Mutating a minibinder against a halobacterial CBS-domain protein

The target was a predicted signal-transduction protein from Halobacteria with cAMP-binding and CBS domains, and the sequence used may represent just one domain.

Target sequence: MQVAQVMSSPVVTVTLDATLREAVRSMLERRVGSVVVLDTGPISIVTRSDALWGTYQDGGSLADIAVTDVMSRDLVMTTEQTSITTALDTMKQHEVKKLPVRDGMELVGIITMTDIAEHHPEVVHEVRNRISRKGDWSD

The site was a mostly helical surface where hydrophobic side chains lay among several arginines. The binder was a 66-residue miniprotein that faced it with its first two helices.

Starting binder: GPEEVLDLFSEFLEEFAEAKGLSEDLEGLIKEVLEKRAKEVSAEKGIDLEYIRRLLKERIEEIERQ

A model of the two together, with the target as the first chain:
Amino acid sequence: MQVAQVMSSPVVTVTLDATLREAVRSMLERRVGSVVVLDTGPISIVTRSDALWGTYQDGGSLADIAVTDVMSRDLVMTTEQTSITTALDTMKQHEVKKLPVRDGMELVGIITMTDIAEHHPEVVHEVRNRISRKGDWSD
Amino acid sequence: GPEEVLDLFSEFLEEFAEAKGLSEDLEGLIKEVLEKRAKEVSAEKGIDLEYIRRLLKERIEEIERQ
Repeated sequence: MQVAQVMSSPVVTVTLDATLREAVRSMLERRVGSVVVLDTGPISIVTRSDALWGTYQDGGSLADIAVTDVMSRDLVMTTEQTSITTALDTMKQHEVKKLPVRDGMELVGIITMTDIAEHHPEVVHEVRNRISRKGDWSD
Repeated sequence: GPEEVLDLFSEFLEEFAEAKGLSEDLEGLIKEVLEKRAKEVSAEKGIDLEYIRRLLKERIEEIERQ
């Protein structure tokens, strides 16, 4: 089974100058748990958990915190033709639960640990035996 | 009926209930998204917008009292 068969499209994005408020608004309106940050191309992903952590650390408003204050520049991506087993191995290796999917320069989808678990339950057993300290919130 | 109308907003009302007590910014943002959705539903379904607003206000106040 390939990433293309499991991934979600279209990908929800924000620009580099976005606030956490704008990012979370996009997540709510589009019913997604994360957004991809663009600067010419995709450079990071920000999750709802990152936004909550950002407000906890800052103690301030979502409108006053930039996505750049919480994002990681270490974006890991995959391709449509990658097997879901390889995509999961990539997620485990880089300690991420979501991978944007590219086709050349184009961002074409996003694949998540939850998507893989729904379609490939034997891989779920392997992931469950390695418990992440951060947890996986479905929000 | 009123419950059928409220079901159209159930995911956002659940998000609001979960956000309550965690972040006032997130609560406010969900209320803004609910208003935008209310306008969309009113246009799509031909339901009176003020009727939808009243039902949502009543449900939000109920959640806030929990």

All structures and outcomes described here were computed, and none was measured. Each trial mutated the current lead, initially the starting binder, and was compared with it.

1. Glu11 to Phe, in binder helix 1, removed a salt bridge with target Arg31. Predicted affinity increased greatly, and this became the current lead. The ring packed against target Leu28 and Arg31, suggesting that covering the leucine and the arginine's aliphatic stem was worth more than the charge pair.

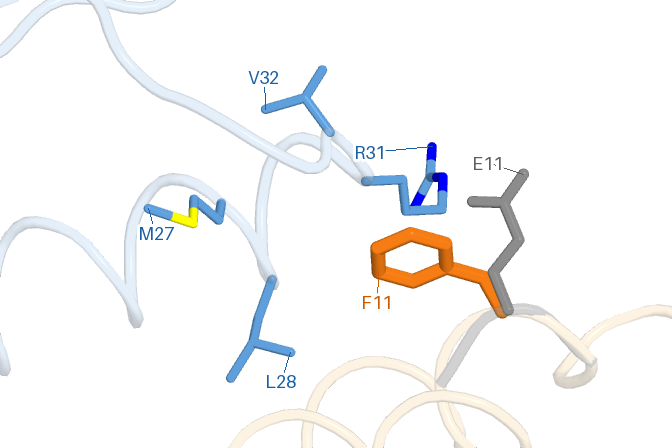
Glu11 to Phe near target Leu28, Arg31 and Val32, with the old binder overlaid on the new pose (old side chain gray, new orange, target blue). These views use one predicted model apiece and draw its polar contacts as dashes; the text counts only contacts that most of the models share.

2. Glu27 to Tyr and Ile30 to Phe were paired in binder helix 2. Glu27 had no steady target contact, while Ile30 touched target Leu28. Predicted affinity was much lower, and the pair was dropped. No reliable pose emerged; crowding beside Leu28 was possible, but neither mutation was tested alone.

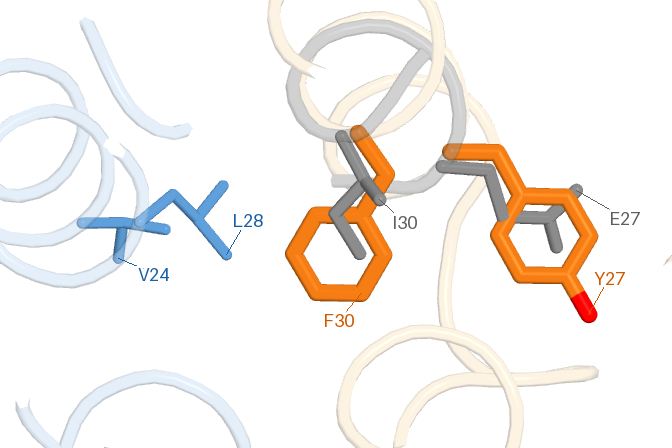
Ile30 to Phe and Glu27 to Tyr, with target Val24 and Leu28.

3. Leu29 to Asp replaced a helix 2 side chain nestled among target Arg21, Val24, Arg25 and Leu28. It was predicted to destabilize the complex severely and was discarded. The binder could not be placed with confidence. Despite the nearby arginines, this niche probably needed nonpolar packing, and burying a carboxylate is costly.

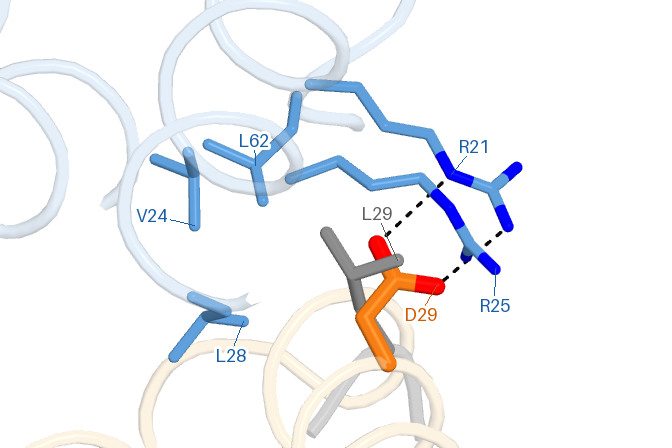
Leu29 to Asp among target Arg21, Val24, Arg25 and Leu28.

4. Asp25 to Met changed a helix 2 residue that hydrogen-bonded to target Ser61 and the backbone of Leu62, and also packed against that leucine. The predicted effect was strongly negative, so Asp25 stayed. The pose became uncertain, perhaps because methionine offered nothing in exchange for the aspartate's contacts.

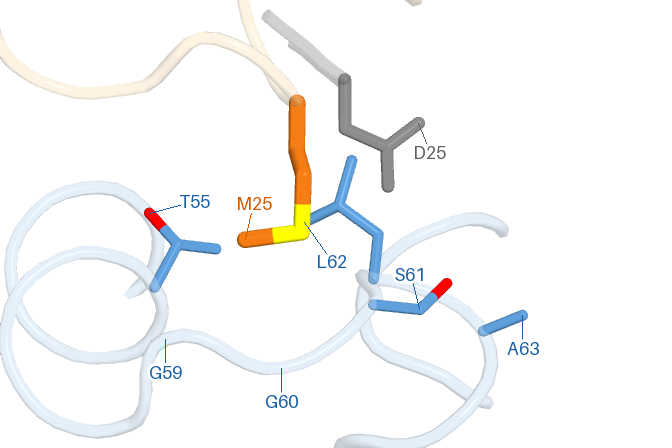
Asp25 to Met beside target Ser61 and Leu62.

5. Ser23 to Lys, at a binder loop position grazing target Thr55, accompanied Leu29 to Phe, in the niche by target Val24 and Leu28. Predicted affinity decreased sharply, and neither was kept. There was no dependable pose. The ring may have been too bulky, though the lysine could have contributed.

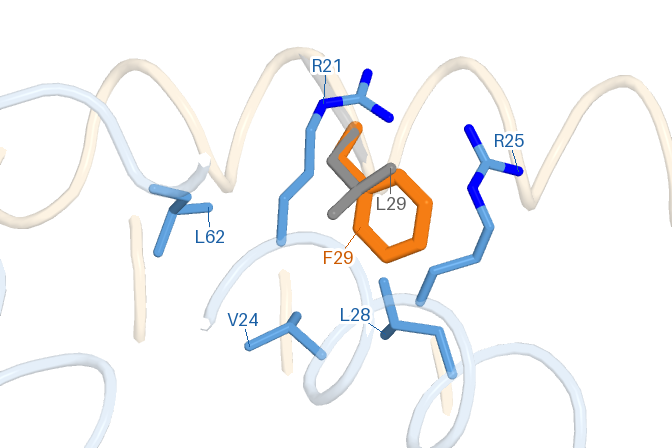
Leu29 to Phe overlaid on the earlier design's pose, with target Arg21, Val24, Arg25 and Leu28.

6. Val33 to Ile enlarged a helix 2 residue resting on target Leu28 and Glu29. Predicted affinity was lower, and valine was retained. Isoleucine still touched Leu28 but traded target Glu29 for Arg25, so the extra carbon may have shifted the packing without improving it.

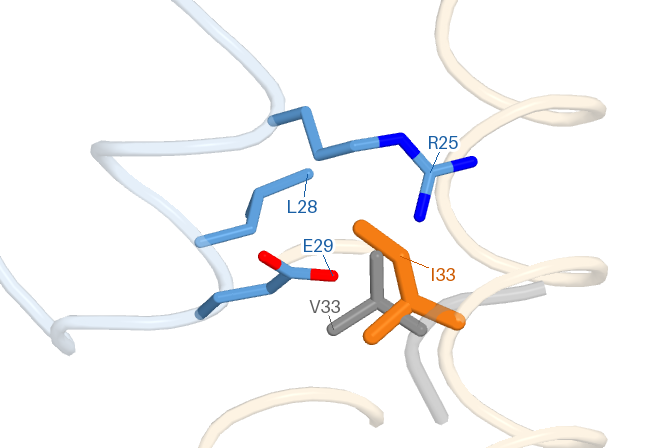
Val33 to Ile with target Arg25, Leu28 and Glu29.

7. Leu13 to Phe in helix 1 and Arg59 to Lys in helix 3 altered binder residues with no steady target contact. The predicted effect was positive, and the double mutant became the current lead. Neither new side chain engaged the target, but binder Phe11 now also reached target Val32. Any benefit was presumably indirect and could not be assigned to either mutation.

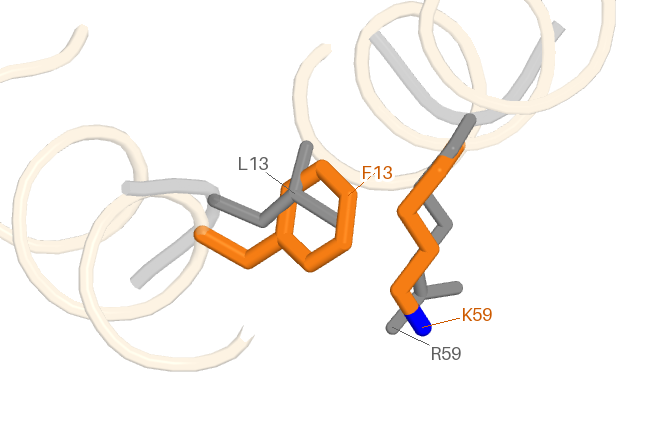
Leu13 to Phe and Arg59 to Lys, with no target residue close enough to draw.

8. Phe11 to Glu and Lys59 to Arg restored two original binder residues. Phe11 had covered target Leu28, Arg31 and Val32, whereas Lys59 lay off the interface. Predicted affinity was far lower, and the current lead stood. Glu11 only brushed Arg31, and binder Phe12 lost contact with that arginine. Given trial 1, the missing ring was the likelier cause.

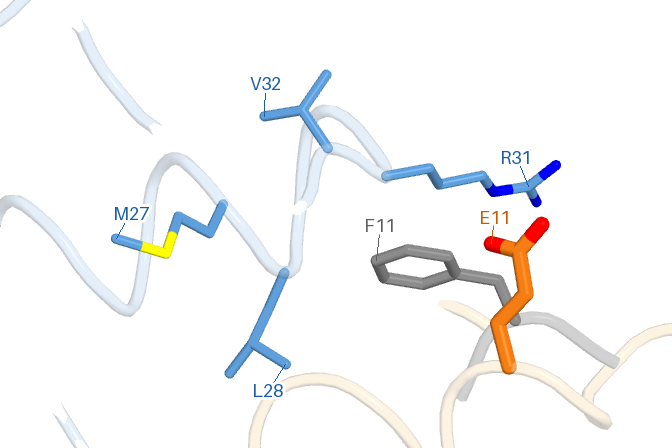
Phe11 to Glu near target Leu28, Arg31 and Val32.

9. Phe12 to Gln and Ile30 to Met changed two binder residues touching target Leu28, with Phe12 also meeting Arg31. Together they were predicted to destabilize the complex substantially and were rejected. Gln12 hydrogen-bonded to the Leu28 backbone and Met30 still touched that residue, but binder Leu29 lost it, and binder Leu26 lost target Leu52. Thinner hydrophobic packing may have been responsible.

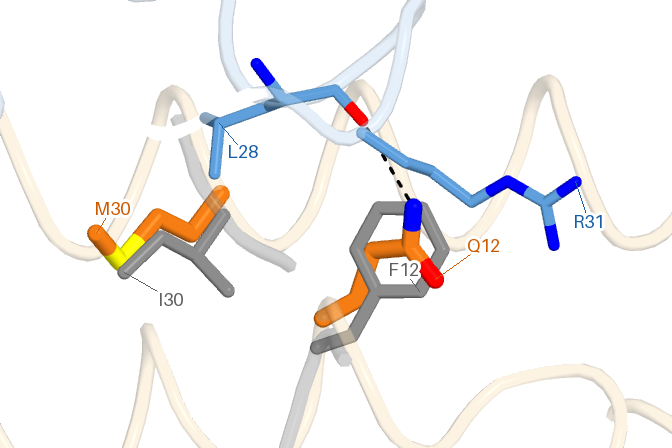
Phe12 to Gln and Ile30 to Met beside target Leu28 and Arg31.

10. Asp25 to Ile was combined with Glu32 to Asp. In the current lead, both binder residues formed salt bridges with target Arg21; Asp25 also bonded to target Ser61 and Leu62, and Glu32 to target Arg25. Predicted affinity decreased steeply, and both mutations were abandoned. No convincing pose remained. Removing one carboxylate and shortening the other's reach may have disrupted this polar network.

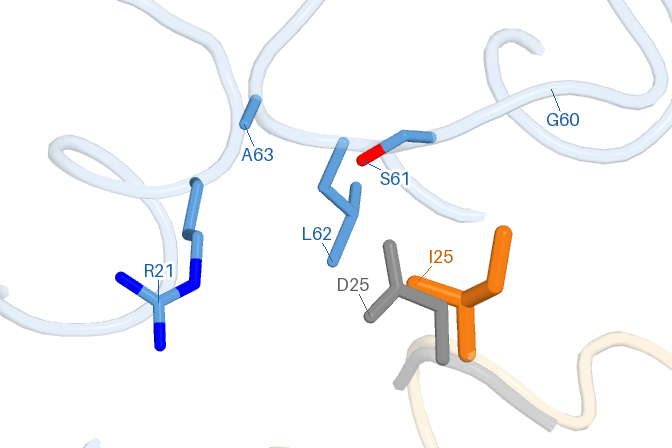
Asp25 to Ile with target Arg21, Ser61 and Leu62.

11. Ala19 to Phe, at a helix 1 position just reaching target Leu52, came with Arg37 to Glu, at a helix 2 position near the like-charged target Arg31. Predicted affinity was essentially unchanged, so the current lead stayed. Phe19 packed against target Arg48 and Leu52, and Glu37 paired with Arg31. Binder Phe11 lost target Val32, however, and binder Asp25 its hydrogen bond to target Ser61, possibly offsetting the gains.

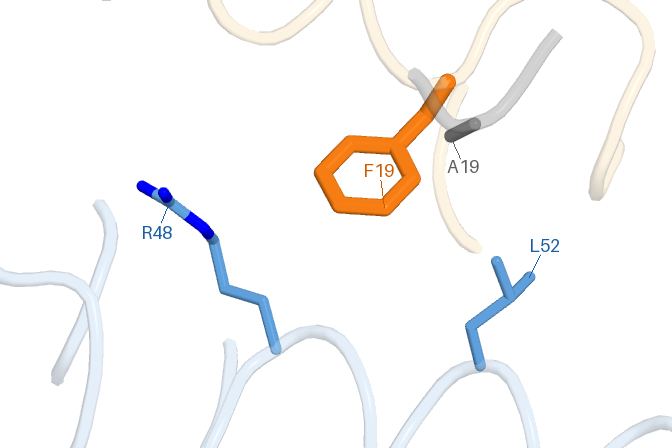
Ala19 to Phe with target Arg48 and Leu52.

12. Leu34 to Phe enlarged a helix 2 residue lacking steady target contact. The predicted effect was strongly negative, and leucine was kept. Phe34 did not engage the target either, and binder Phe11 lost target Val32. That seemed too little to explain the result; the ring may have disturbed the binder's own packing.

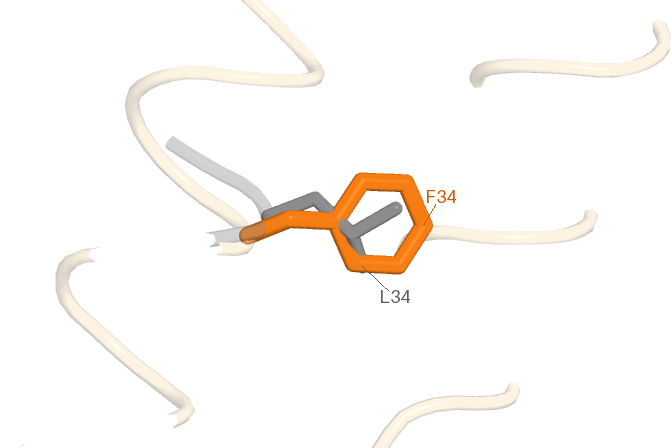
Leu34 to Phe, with no target residue near enough to show.

13. Phe11 to Glu and Phe12 to Val removed adjacent binder rings that both touched target Leu28 and Arg31, with Phe11 also reaching Val32. Much lower predicted affinity followed, and the pair was discarded. The pose was unreliable, plausibly because helix 1 had lost much of its hydrophobic face.

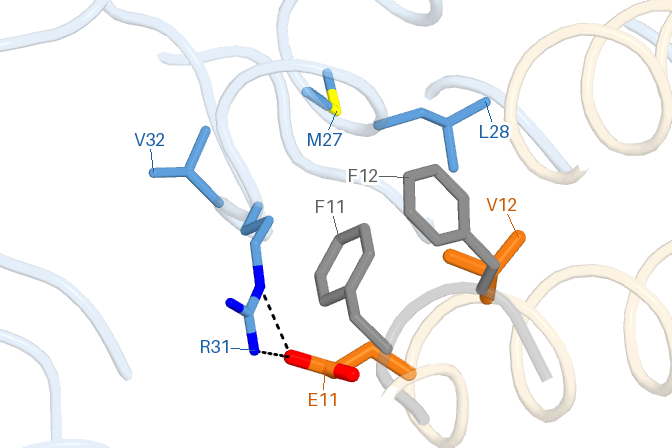
Phe11 to Glu and Phe12 to Val near target Leu28, Arg31 and Val32.

14. Arg37 to Tyr removed the binder's positive charge next to target Arg31. Predicted affinity hardly moved, and the mutation was not adopted. Tyrosine packed against Arg31, but together with trial 11 this suggested that the apparent repulsion had cost little.

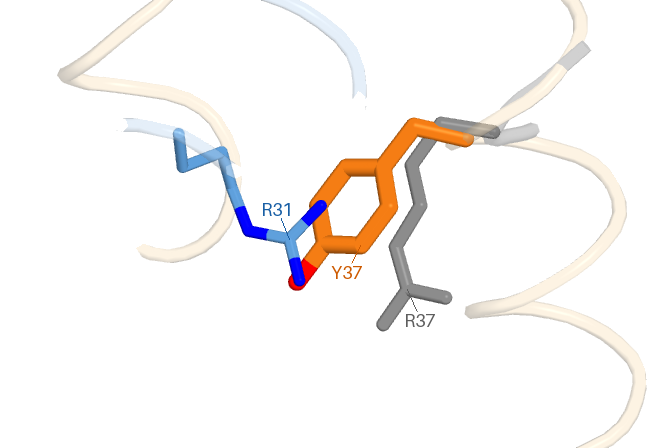
Arg37 to Tyr beside target Arg31.

15. Phe12 to Gln was paired with Glu15 to Phe in helix 1. Phe12 had touched target Leu28 and Arg31; Glu15 had packed against target Leu28 and Arg48, forming a salt bridge with the latter. The pair was predicted to stabilize the complex and became the current lead. Phe15 spanned target Val24, Met27, Leu28, Arg48 and Leu52, while Gln12 again hydrogen-bonded to the Leu28 backbone. The broad new packing may have supplied what trial 9 lacked, although neither mutation was isolated.

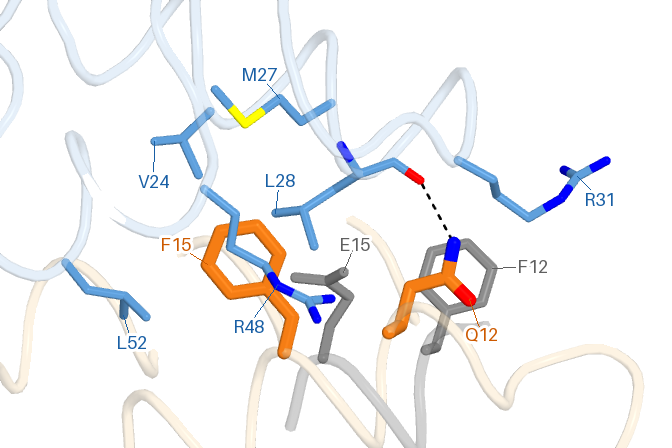
Glu15 to Phe and Phe12 to Gln with target Val24, Met27, Leu28, Arg31, Arg48 and Leu52.

16. Asp25 to Tyr replaced the binder carboxylate linking target Arg21, Ser61 and Leu62. The predicted effect was about neutral, and Asp25 remained. Tyrosine lost those polar bonds but lay against target Gly60 and Ser61. The bonds thus appeared replaceable, perhaps by ring packing that methionine and isoleucine could not provide in earlier leads.

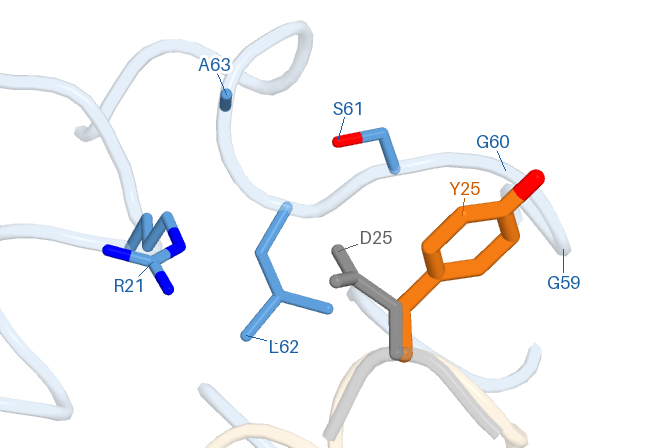
Asp25 to Tyr with target Arg21, Gly60, Ser61 and Leu62.

17. Gln12 to Asn shortened the binder's hydrogen-bonding partner for the target Leu28 backbone, while Leu29 to Pro replaced the side chain amid target Arg21, Val24, Arg25 and Leu28. Predicted affinity decreased greatly, and neither was retained. No trustworthy pose was found. Proline probably emptied the niche and distorted helix 2, though asparagine may also have fallen short of its partner.

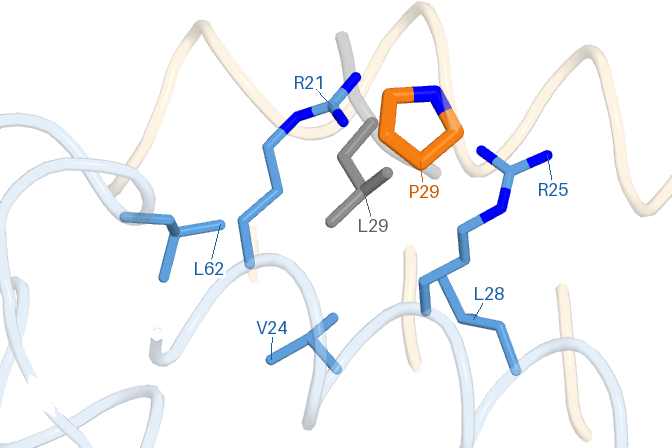
Leu29 to Pro among target Arg21, Val24, Arg25 and Leu28.

The best design came from trial 15 and carried Phe11, Gln12, Phe13, Phe15 and Lys59. Its interface was confidently modelled, and its predicted affinity was far higher than the starting binder's.

Final binder: GPEEVLDLFSFQFEFFAEAKGLSEDLEGLIKEVLEKRAKEVSAEKGIDLEYIRRLLKEKIEEIERQ

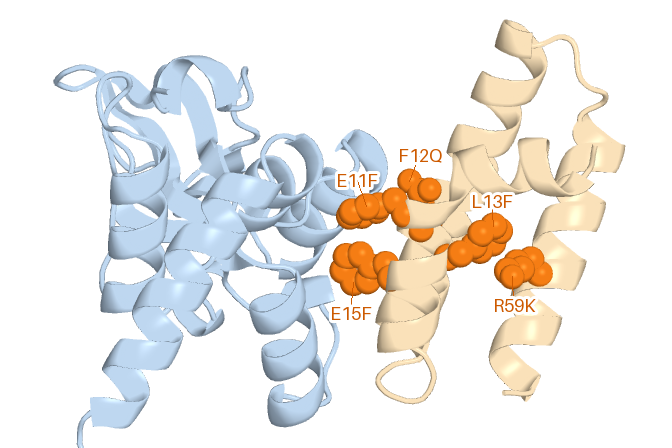
The final complex, with the target pale blue, the binder pale orange and side chains differing from the start as orange spheres.

Overall, the predictions favored hydrophobic cover around target Leu28. On binder helix 1, that meant phenylalanine in place of glutamate at position 11 and, together with a hydrogen-bonding Gln12, at position 15. On helix 2, they favored aliphatic side chains of the original size: Leu29, Val33 and, less certainly, Ile30. Around this center, binder Asp25 and Glu32 paired with target arginines, and binder Lys36, never varied, with target Glu29. Position 25 also accepted tyrosine, and position 37 appeared tolerant. The predictions argued against methionine at binder position 25, extra bulk at 33 or 34, and aspartate at 29, where phenylalanine and proline also fared poorly in double mutants.